# Fitting a nanobody to a short-chain dehydrogenase/reductase

The site considered here, on a short-chain dehydrogenase/reductase (SDR) from an Acidiferrobacteraceae bacterium, mixes nonpolar patches with charged side chains and accessible backbone. A binder must cover the former while repaying the polar groups for the water they lose. All structures and effects on binding below are presumably sensible estimates from a computer model, and none has been measured.

Target sequence: MPDHGESFVSIELDLANLEAAADHLTALSRKYPEVTGVICSAGRGRFGSLEEFSYADIRSLMDLNFTSQAYVIRAFLPILKRNGWGDVVIIGSEAALTGGARGAIYSASKSALRALAKSLRAESAASGVRVTIINPGMVRTDFFETLDFEPGPDPDNFIEPEDIAKAVGSVLATRTGTVVDEINLSPLKKVIRRKNPRDTDRS

Starting nanobody (VHH): QVQLVESGGGLVQAGDSLRLSCAASGRTSSIVEMGWFRQAPGKERERVASIVSVDGGTDYADSVKGRFTISRDNAKRTLYLQMNTLKPEDTAVYYCAAKSWAFRRYWGQGTQVTVSS

Residues are numbered sequentially along each chain, without an antibody numbering scheme. At the outset, the nanobody's CDR3 loop pairs with the target's backbone at Glu34 and Thr36, CDR2 meets the target loop around Arg175, and CDR1 touches target Glu6 and Trp85. Each round changes the incumbent, the best design so far, and is judged against it.

## Round 1: A98L

A98L, in CDR3, is predicted to weaken binding severely. Ala98 only grazes target Trp85, and with leucine no reliable complex is obtained. That light contact does not explain the loss, although there may be no room for a larger side chain.

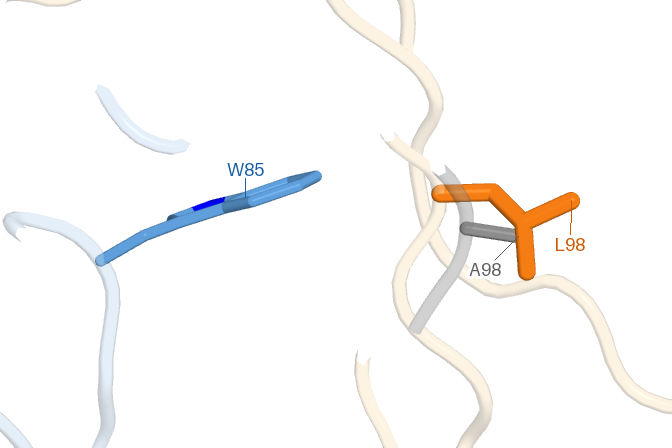
A98L beside target Trp85, with the old side chain gray, the new one orange and target residues blue. Only one of the repeated predictions is pictured each time, with dashes for its possible hydrogen bonds; the discussion ignores those that don't recur across predictions.

## Round 2: K99F

Changing CDR3 with K99F is predicted to destabilize the complex greatly. Lys99 lies against target Thr36 and Trp85 and forms a salt bridge with target Asp87, despite the like charge of target Arg130 nearby. The variant's placement is uncertain, but phenylalanine can offer only packing, so the missing charge is a plausible cause.

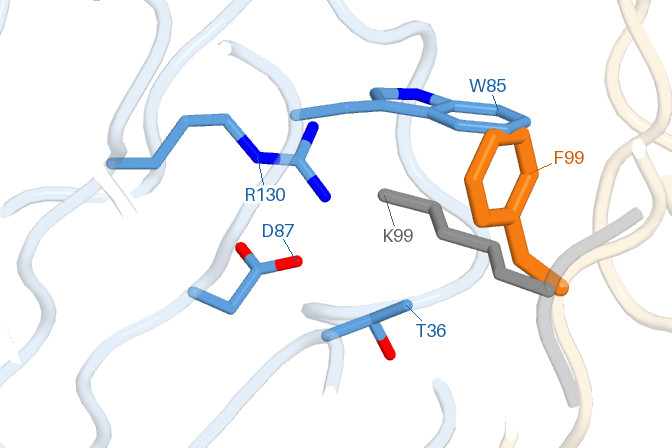
K99F laid onto the earlier design's pose, with target Thr36, Trp85, Asp87 and Arg130.

## Round 3: R104Y

R104Y is predicted to be highly damaging. Arg104 of CDR3 brushes target Glu6, Ser7, Glu34 and Thr36, while the tyrosine variant finds no convincing position. With two target glutamates close by, a positive charge may matter more than such faint contacts suggest.

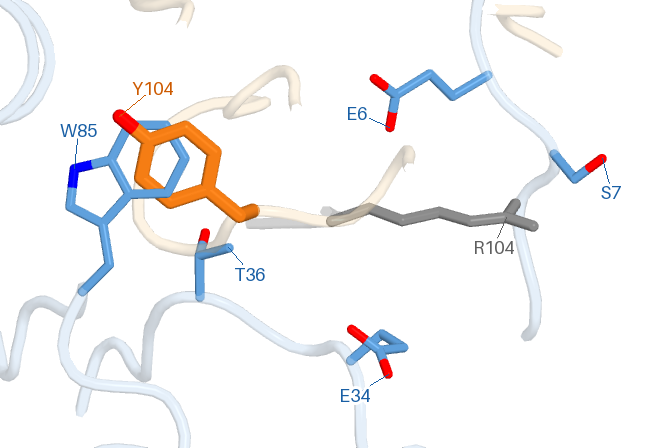
R104Y laid onto the earlier design's pose, with target Glu6, Ser7, Glu34, Thr36 and Trp85.

## Round 4: S100L

Binding is predicted to weaken sharply with S100L. Ser100, in CDR3, hydrogen-bonds to target Glu6, and without it the docking becomes unreliable. Leucine has no hydroxyl and would put hydrocarbon beside a carboxylate, which probably makes it a poor neighbor.

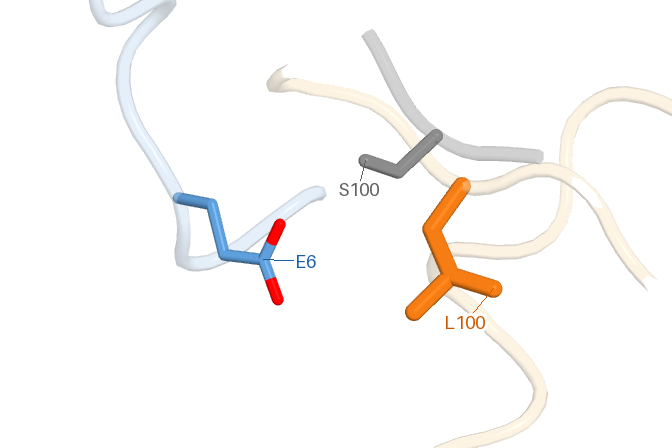
S100L next to target Glu6.

## Round 5: F103S

F103S is predicted to be very damaging. Phe103 of CDR3 makes a backbone hydrogen bond with target Thr36 and rests on that residue and on target Gly37, Ile39 and Leu172. The variant has no dependable binding mode, presumably because serine is too small and polar to cover this hydrophobic patch.

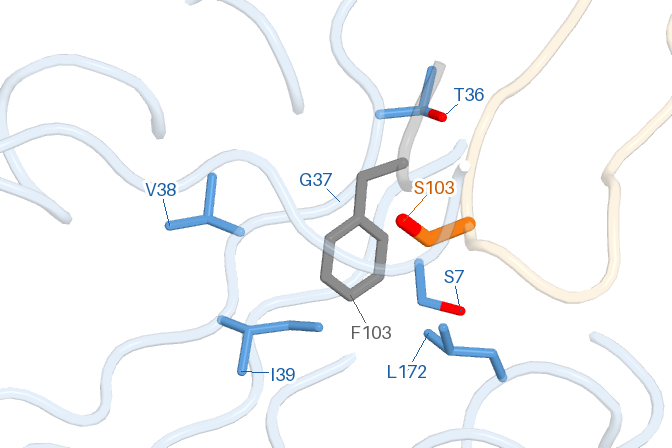
F103S among target Thr36, Gly37, Val38, Ile39 and Leu172.

## Round 6: R27S

R27S, in CDR1, is predicted to strengthen binding. Arg27 leans on target Gly5, whereas serine barely reaches target His4 and Gly5. Elsewhere, nanobody Arg105 loses its hydrogen bond to the backbone of target Asn83. The contacts do not account for the gain, but the variant becomes the incumbent.

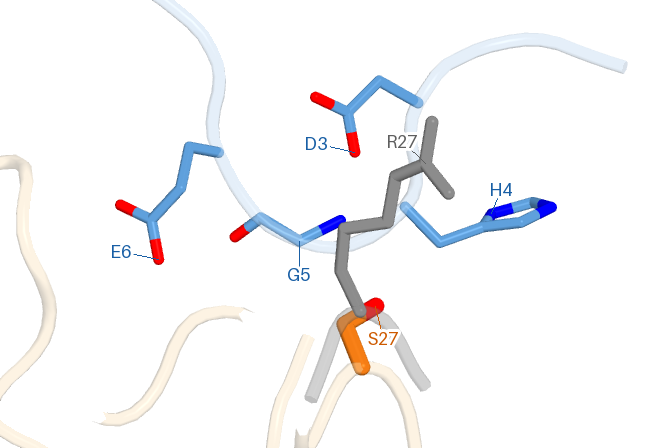
R27S near target Asp3, His4, Gly5 and Glu6.

## Round 7: D59L

With D59L, the complex is predicted to be strongly destabilized, and the incumbent stands. Asp59 of CDR2 packs against target Arg175 and Thr176, forms a salt bridge with the arginine, and hydrogen-bonds to the backbone of target Thr176 and Gly177. Leucine is similar in size but cannot make these polar bonds, which likely explains why no credible complex emerges.

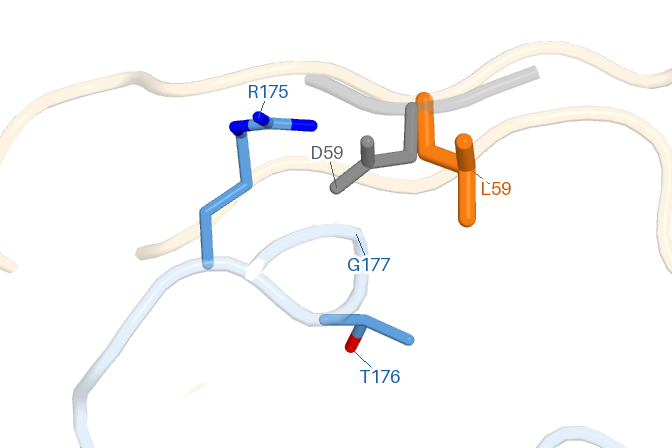
D59L beside target Arg175, Thr176 and Gly177.

## Round 8: Y106W

Y106W is predicted to weaken binding drastically. Tyr106, at the end of CDR3, hydrogen-bonds to target Glu6, and the tryptophan variant cannot be placed with confidence. Tryptophan also has a donor, but on a larger ring and in a different position, so geometry may be the obstacle.

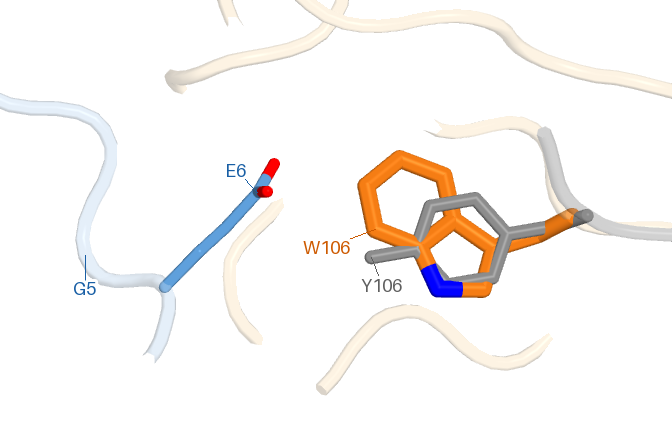
Y106W near target Gly5 and Glu6.

## Round 9: G57D and A102H

Together, G57D and A102H are predicted to be severely damaging. Gly57 of CDR2 skims target Arg175, and Ala102 of CDR3 sits against target Phe8. Both changes enlarge a very small residue and could cause crowding, but the variant gives no trustworthy structure and neither can be blamed alone.

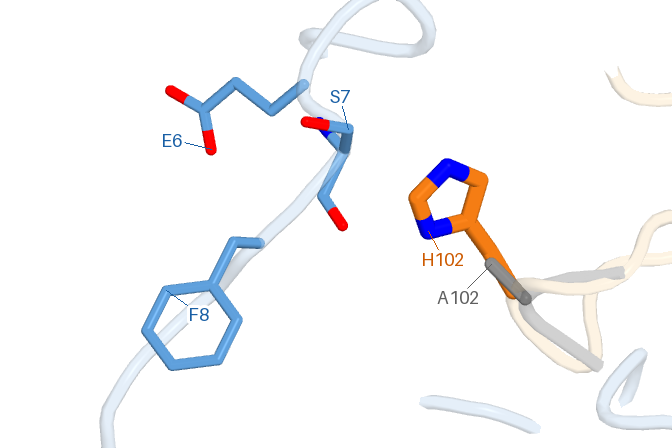
A102H with target Glu6, Ser7 and Phe8.

## Round 10: E33D

The CDR1 change E33D is predicted to destabilize the complex greatly. Glu33 packs against target Trp85 and hydrogen-bonds to it and to both the side chain and backbone of target Thr176. Aspartate keeps only the packing. Nanobody Val32 also loses contact with target Ala173, and nanobody Arg105 its hydrogen bond to target Asn83. With charge unchanged, the likely cause is a side chain one methylene too short.

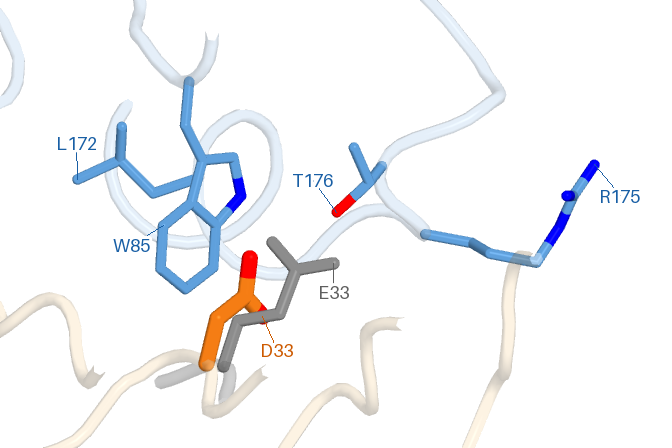
E33D among target Trp85, Leu172, Arg175 and Thr176.

## Round 11: K99N

K99N is predicted to weaken binding profoundly, and leaves the nanobody without a reliable placement. Asparagine is short and neutral, so it can match neither lysine's reach across target Thr36 and Trp85 nor its salt bridge with target Asp87. Since phenylalanine fares similarly, the positive charge appears to be important.

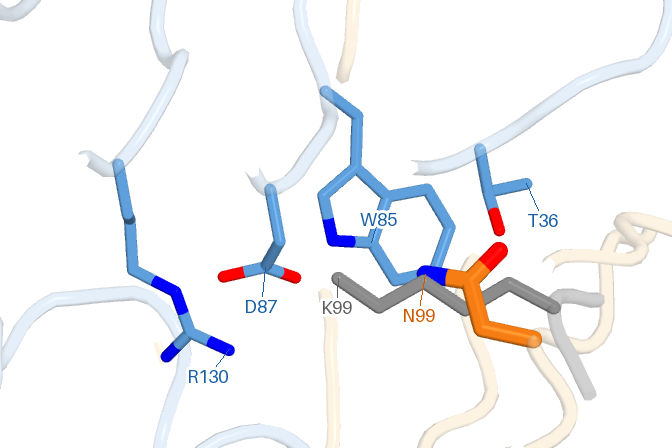
K99N with target Thr36, Trp85, Asp87 and Arg130.

## Round 12: R105I

R105I, in CDR3, is predicted to be advantageous. Arg105 pairs its backbone with that of target Glu34, packs against target Glu34, Thr36 and Asn83, and hydrogen-bonds to the asparagine. Isoleucine keeps the backbone pairing and the contacts with Glu34 and Thr36, and exchanges Asn83 for target Trp85. Nanobody Glu33 loses its hydrogen bond to that tryptophan.

Isoleucine favors extended backbone and offers a nonpolar surface to the indole ring, which may outweigh the lost bonds. The change is carried forward.

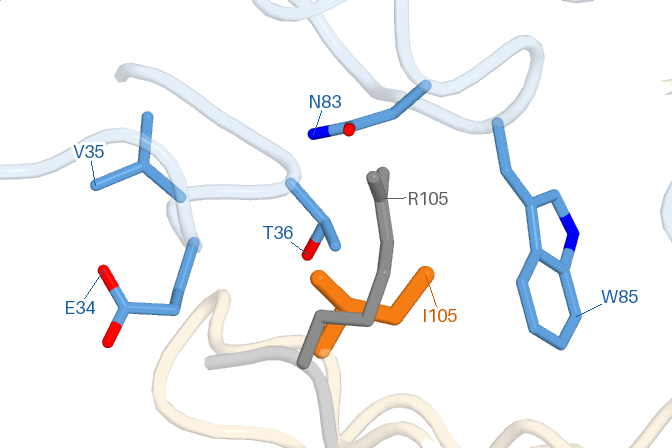
R105I with target Glu34, Val35, Thr36, Asn83 and Trp85.

## Round 13: R104K

R104K is predicted to be tolerated, with little net effect. Arg104 now only grazes target Glu34 and Thr36, while lysine settles against Glu34. Set beside the tyrosine result, this suggests that either flexible, positive side chain serves. The incumbent keeps its arginine.

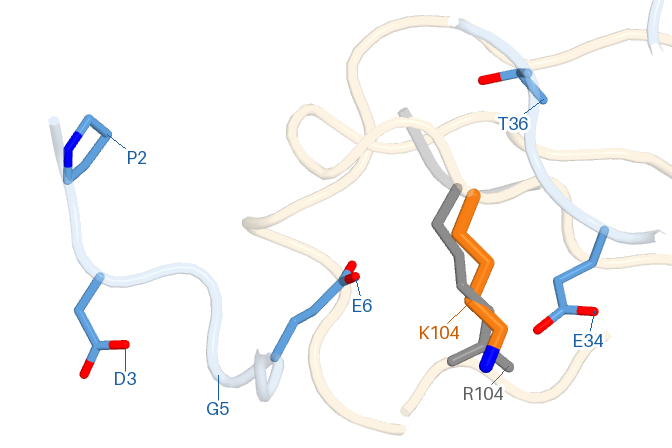
R104K near target Glu6, Glu34 and Thr36.

## Round 14: S50Q and I105Q

The combination of S50Q and I105Q is predicted to weaken binding greatly and is discarded. Ser50 of CDR2 lightly touches target Trp85 and Thr176, while Ile105 lies along target Glu34, Thr36 and Trp85. Glutamine might crowd the first position or pack less well at the second, but the variant's placement is doubtful and the effects cannot be separated.

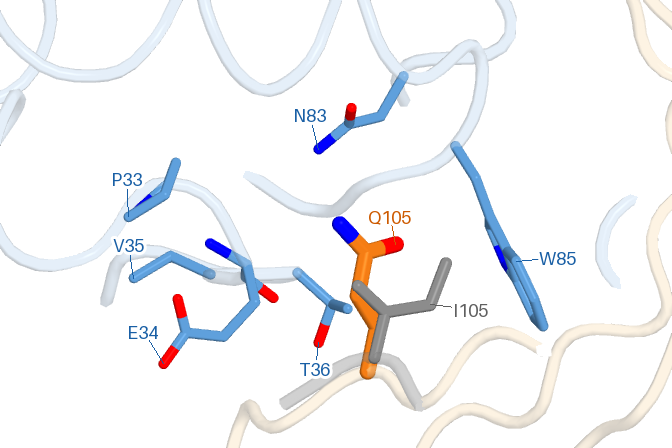
I105Q with target Glu34, Thr36, Asn83 and Trp85.

## Round 15: A102M and F103P

A102M with F103P is predicted to be highly destabilizing, and no convincing complex results. In the incumbent, Ala102 touches target Phe8, and Phe103 covers target Gly37, Val38, Ile39 and Leu172 while bonding through its backbone to target Thr36. Proline lacks an amide hydrogen and could disrupt that pairing, and methionine could be too bulky. Either or both may be responsible.

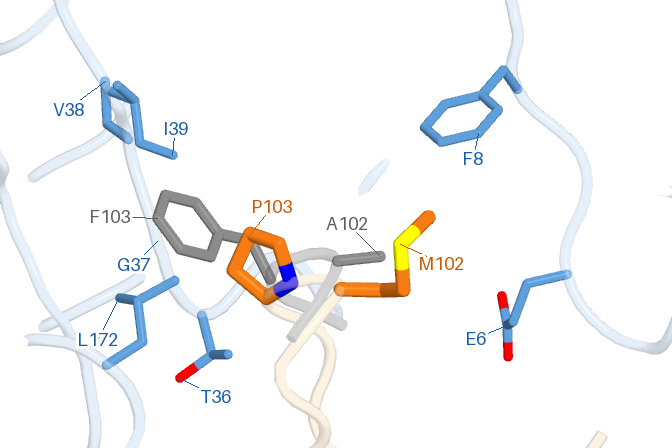
F103P and A102M with target Phe8, Thr36, Gly37, Val38, Ile39 and Leu172.

## Round 16: W101Y and F103L

The CDR3 pair W101Y and F103L is predicted to stabilize the complex. Trp101 by now scarcely touches target Leu172, whereas tyrosine packs against target Gly169. Leucine retains phenylalanine's backbone pairing with target Thr36 and its contacts with target Gly37, Ile39 and Leu172, though not Val38. Nanobody Ile105 loses its packing on target Thr36.

Slightly smaller side chains may seat the loop better, and the patch apparently does not require an aromatic ring at nanobody position 103. Neither change can be credited alone, and both enter the incumbent.

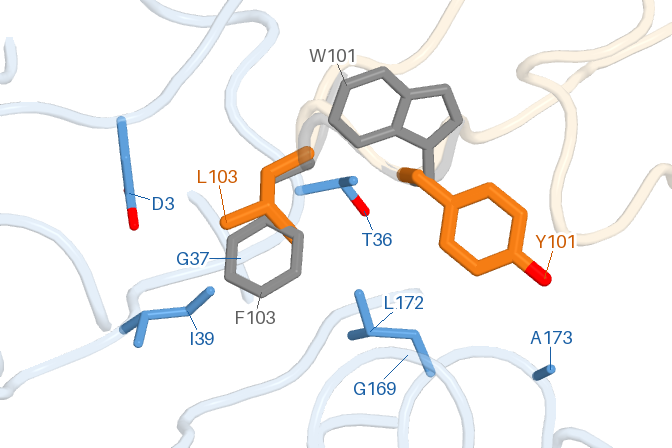
F103L and W101Y with target Thr36, Gly37, Ile39, Gly169, Leu172 and Ala173.

## Round 17: S27D

S27D is predicted to leave binding about the same. Ser27 now just brushes target Glu6, while aspartate hydrogen-bonds to the backbone of target Gly5. A bond at the rim of an interface competes with water and may yield little. Serine is retained.

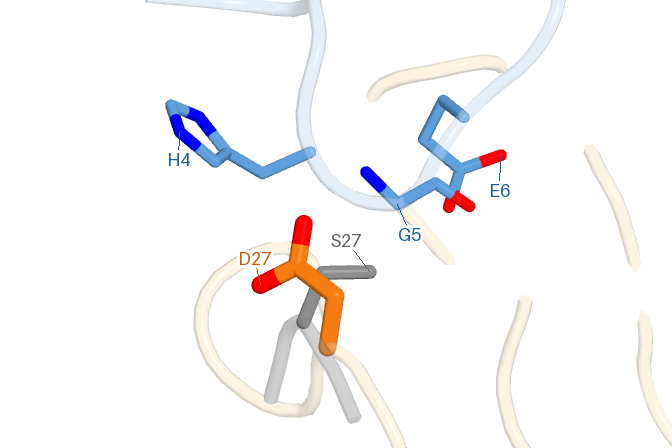
S27D near target His4, Gly5 and Glu6.

## Round 18: E33Q

E33Q is predicted to strengthen binding. Glu33 packs against target Trp85 and Thr176 and hydrogen-bonds to the threonine's side chain and backbone. Glutamine keeps the Trp85 packing and the side-chain bond, but its backbone partners become target Leu172 and Thr174. Nanobody Ser50 also gains a hydrogen bond to target Thr176, and nanobody Tyr106 now packs against target Glu6.

Glutamine has the reach that aspartate lacks and, unlike a carboxylate, can donate to backbone carbonyls, which plausibly explains the gain. The change is kept.

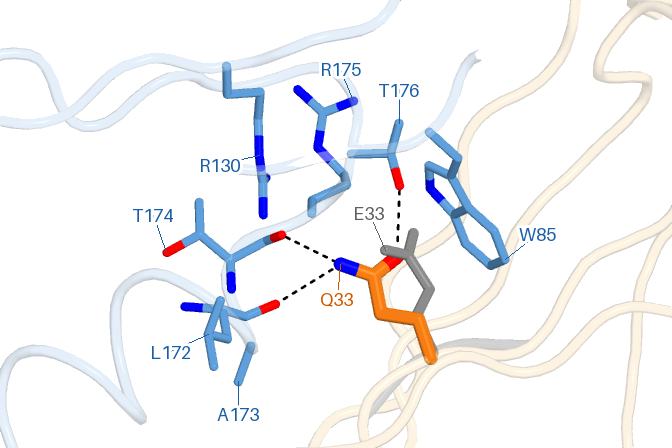
E33Q with target Trp85, Leu172, Thr174, Arg175 and Thr176.

## The resulting design

The best design overall carries R27S, E33Q, W101Y, F103L and R105I. It is predicted to bind far more strongly than the starting nanobody, and its interface is modelled with confidence.

Final sequence: QVQLVESGGGLVQAGDSLRLSCAASGSTSSIVQMGWFRQAPGKERERVASIVSVDGGTDYADSVKGRFTISRDNAKRTLYLQMNTLKPEDTAVYYCAAKSYALRIYWGQGTQVTVSS

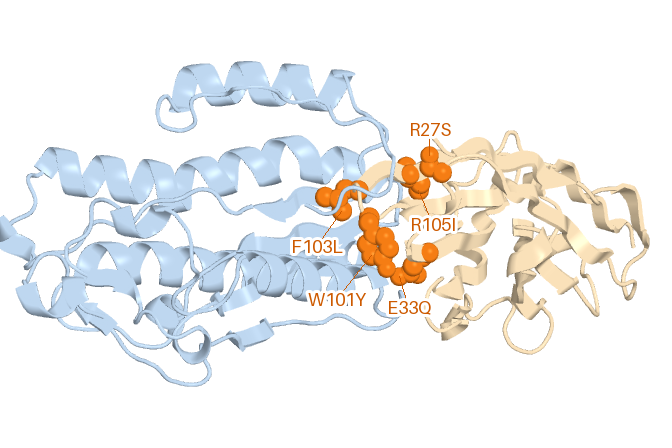
The whole final complex, with the target pale blue, the nanobody pale orange and side chains that differ from the start as orange spheres.

## What this target wants from a binder

The predictions favor a CDR3 that pairs with the target's backbone at Glu34 and Thr36 and presents nonpolar side chains from the paired positions. Leucine at nanobody position 103 covers target Gly37, Ile39 and Leu172, and isoleucine at 105 meets target Trp85. Tyrosine at 101, tested only alongside that leucine, rests on target His4 and Gly169.

Around this core, the predictions favor closely matched polar groups. Nanobody Lys99 pairs with target Asp87, and nanobody Asp59 with target Arg175 and the adjoining backbone. The hydroxyls of nanobody Ser100 and Tyr106 suit target Glu6. Nanobody position 104 prefers a positive charge near target Glu34, with which Arg104 forms a salt bridge in the final model. Position 33 does best with glutamine, long enough to reach target Thr176 and able to donate to the nearby backbone, while a short polar residue suffices at 27.

The predictions disfavor removing the charges at nanobody positions 59, 99 and 104, replacing the hydroxyl-bearing residues at 100 and 106, shortening 33, enlarging 98 or placing serine at 103. Extra bulk at 50, 57 or 102, proline at 103 and glutamine at 105 are also suspect, although each was tried only in combination.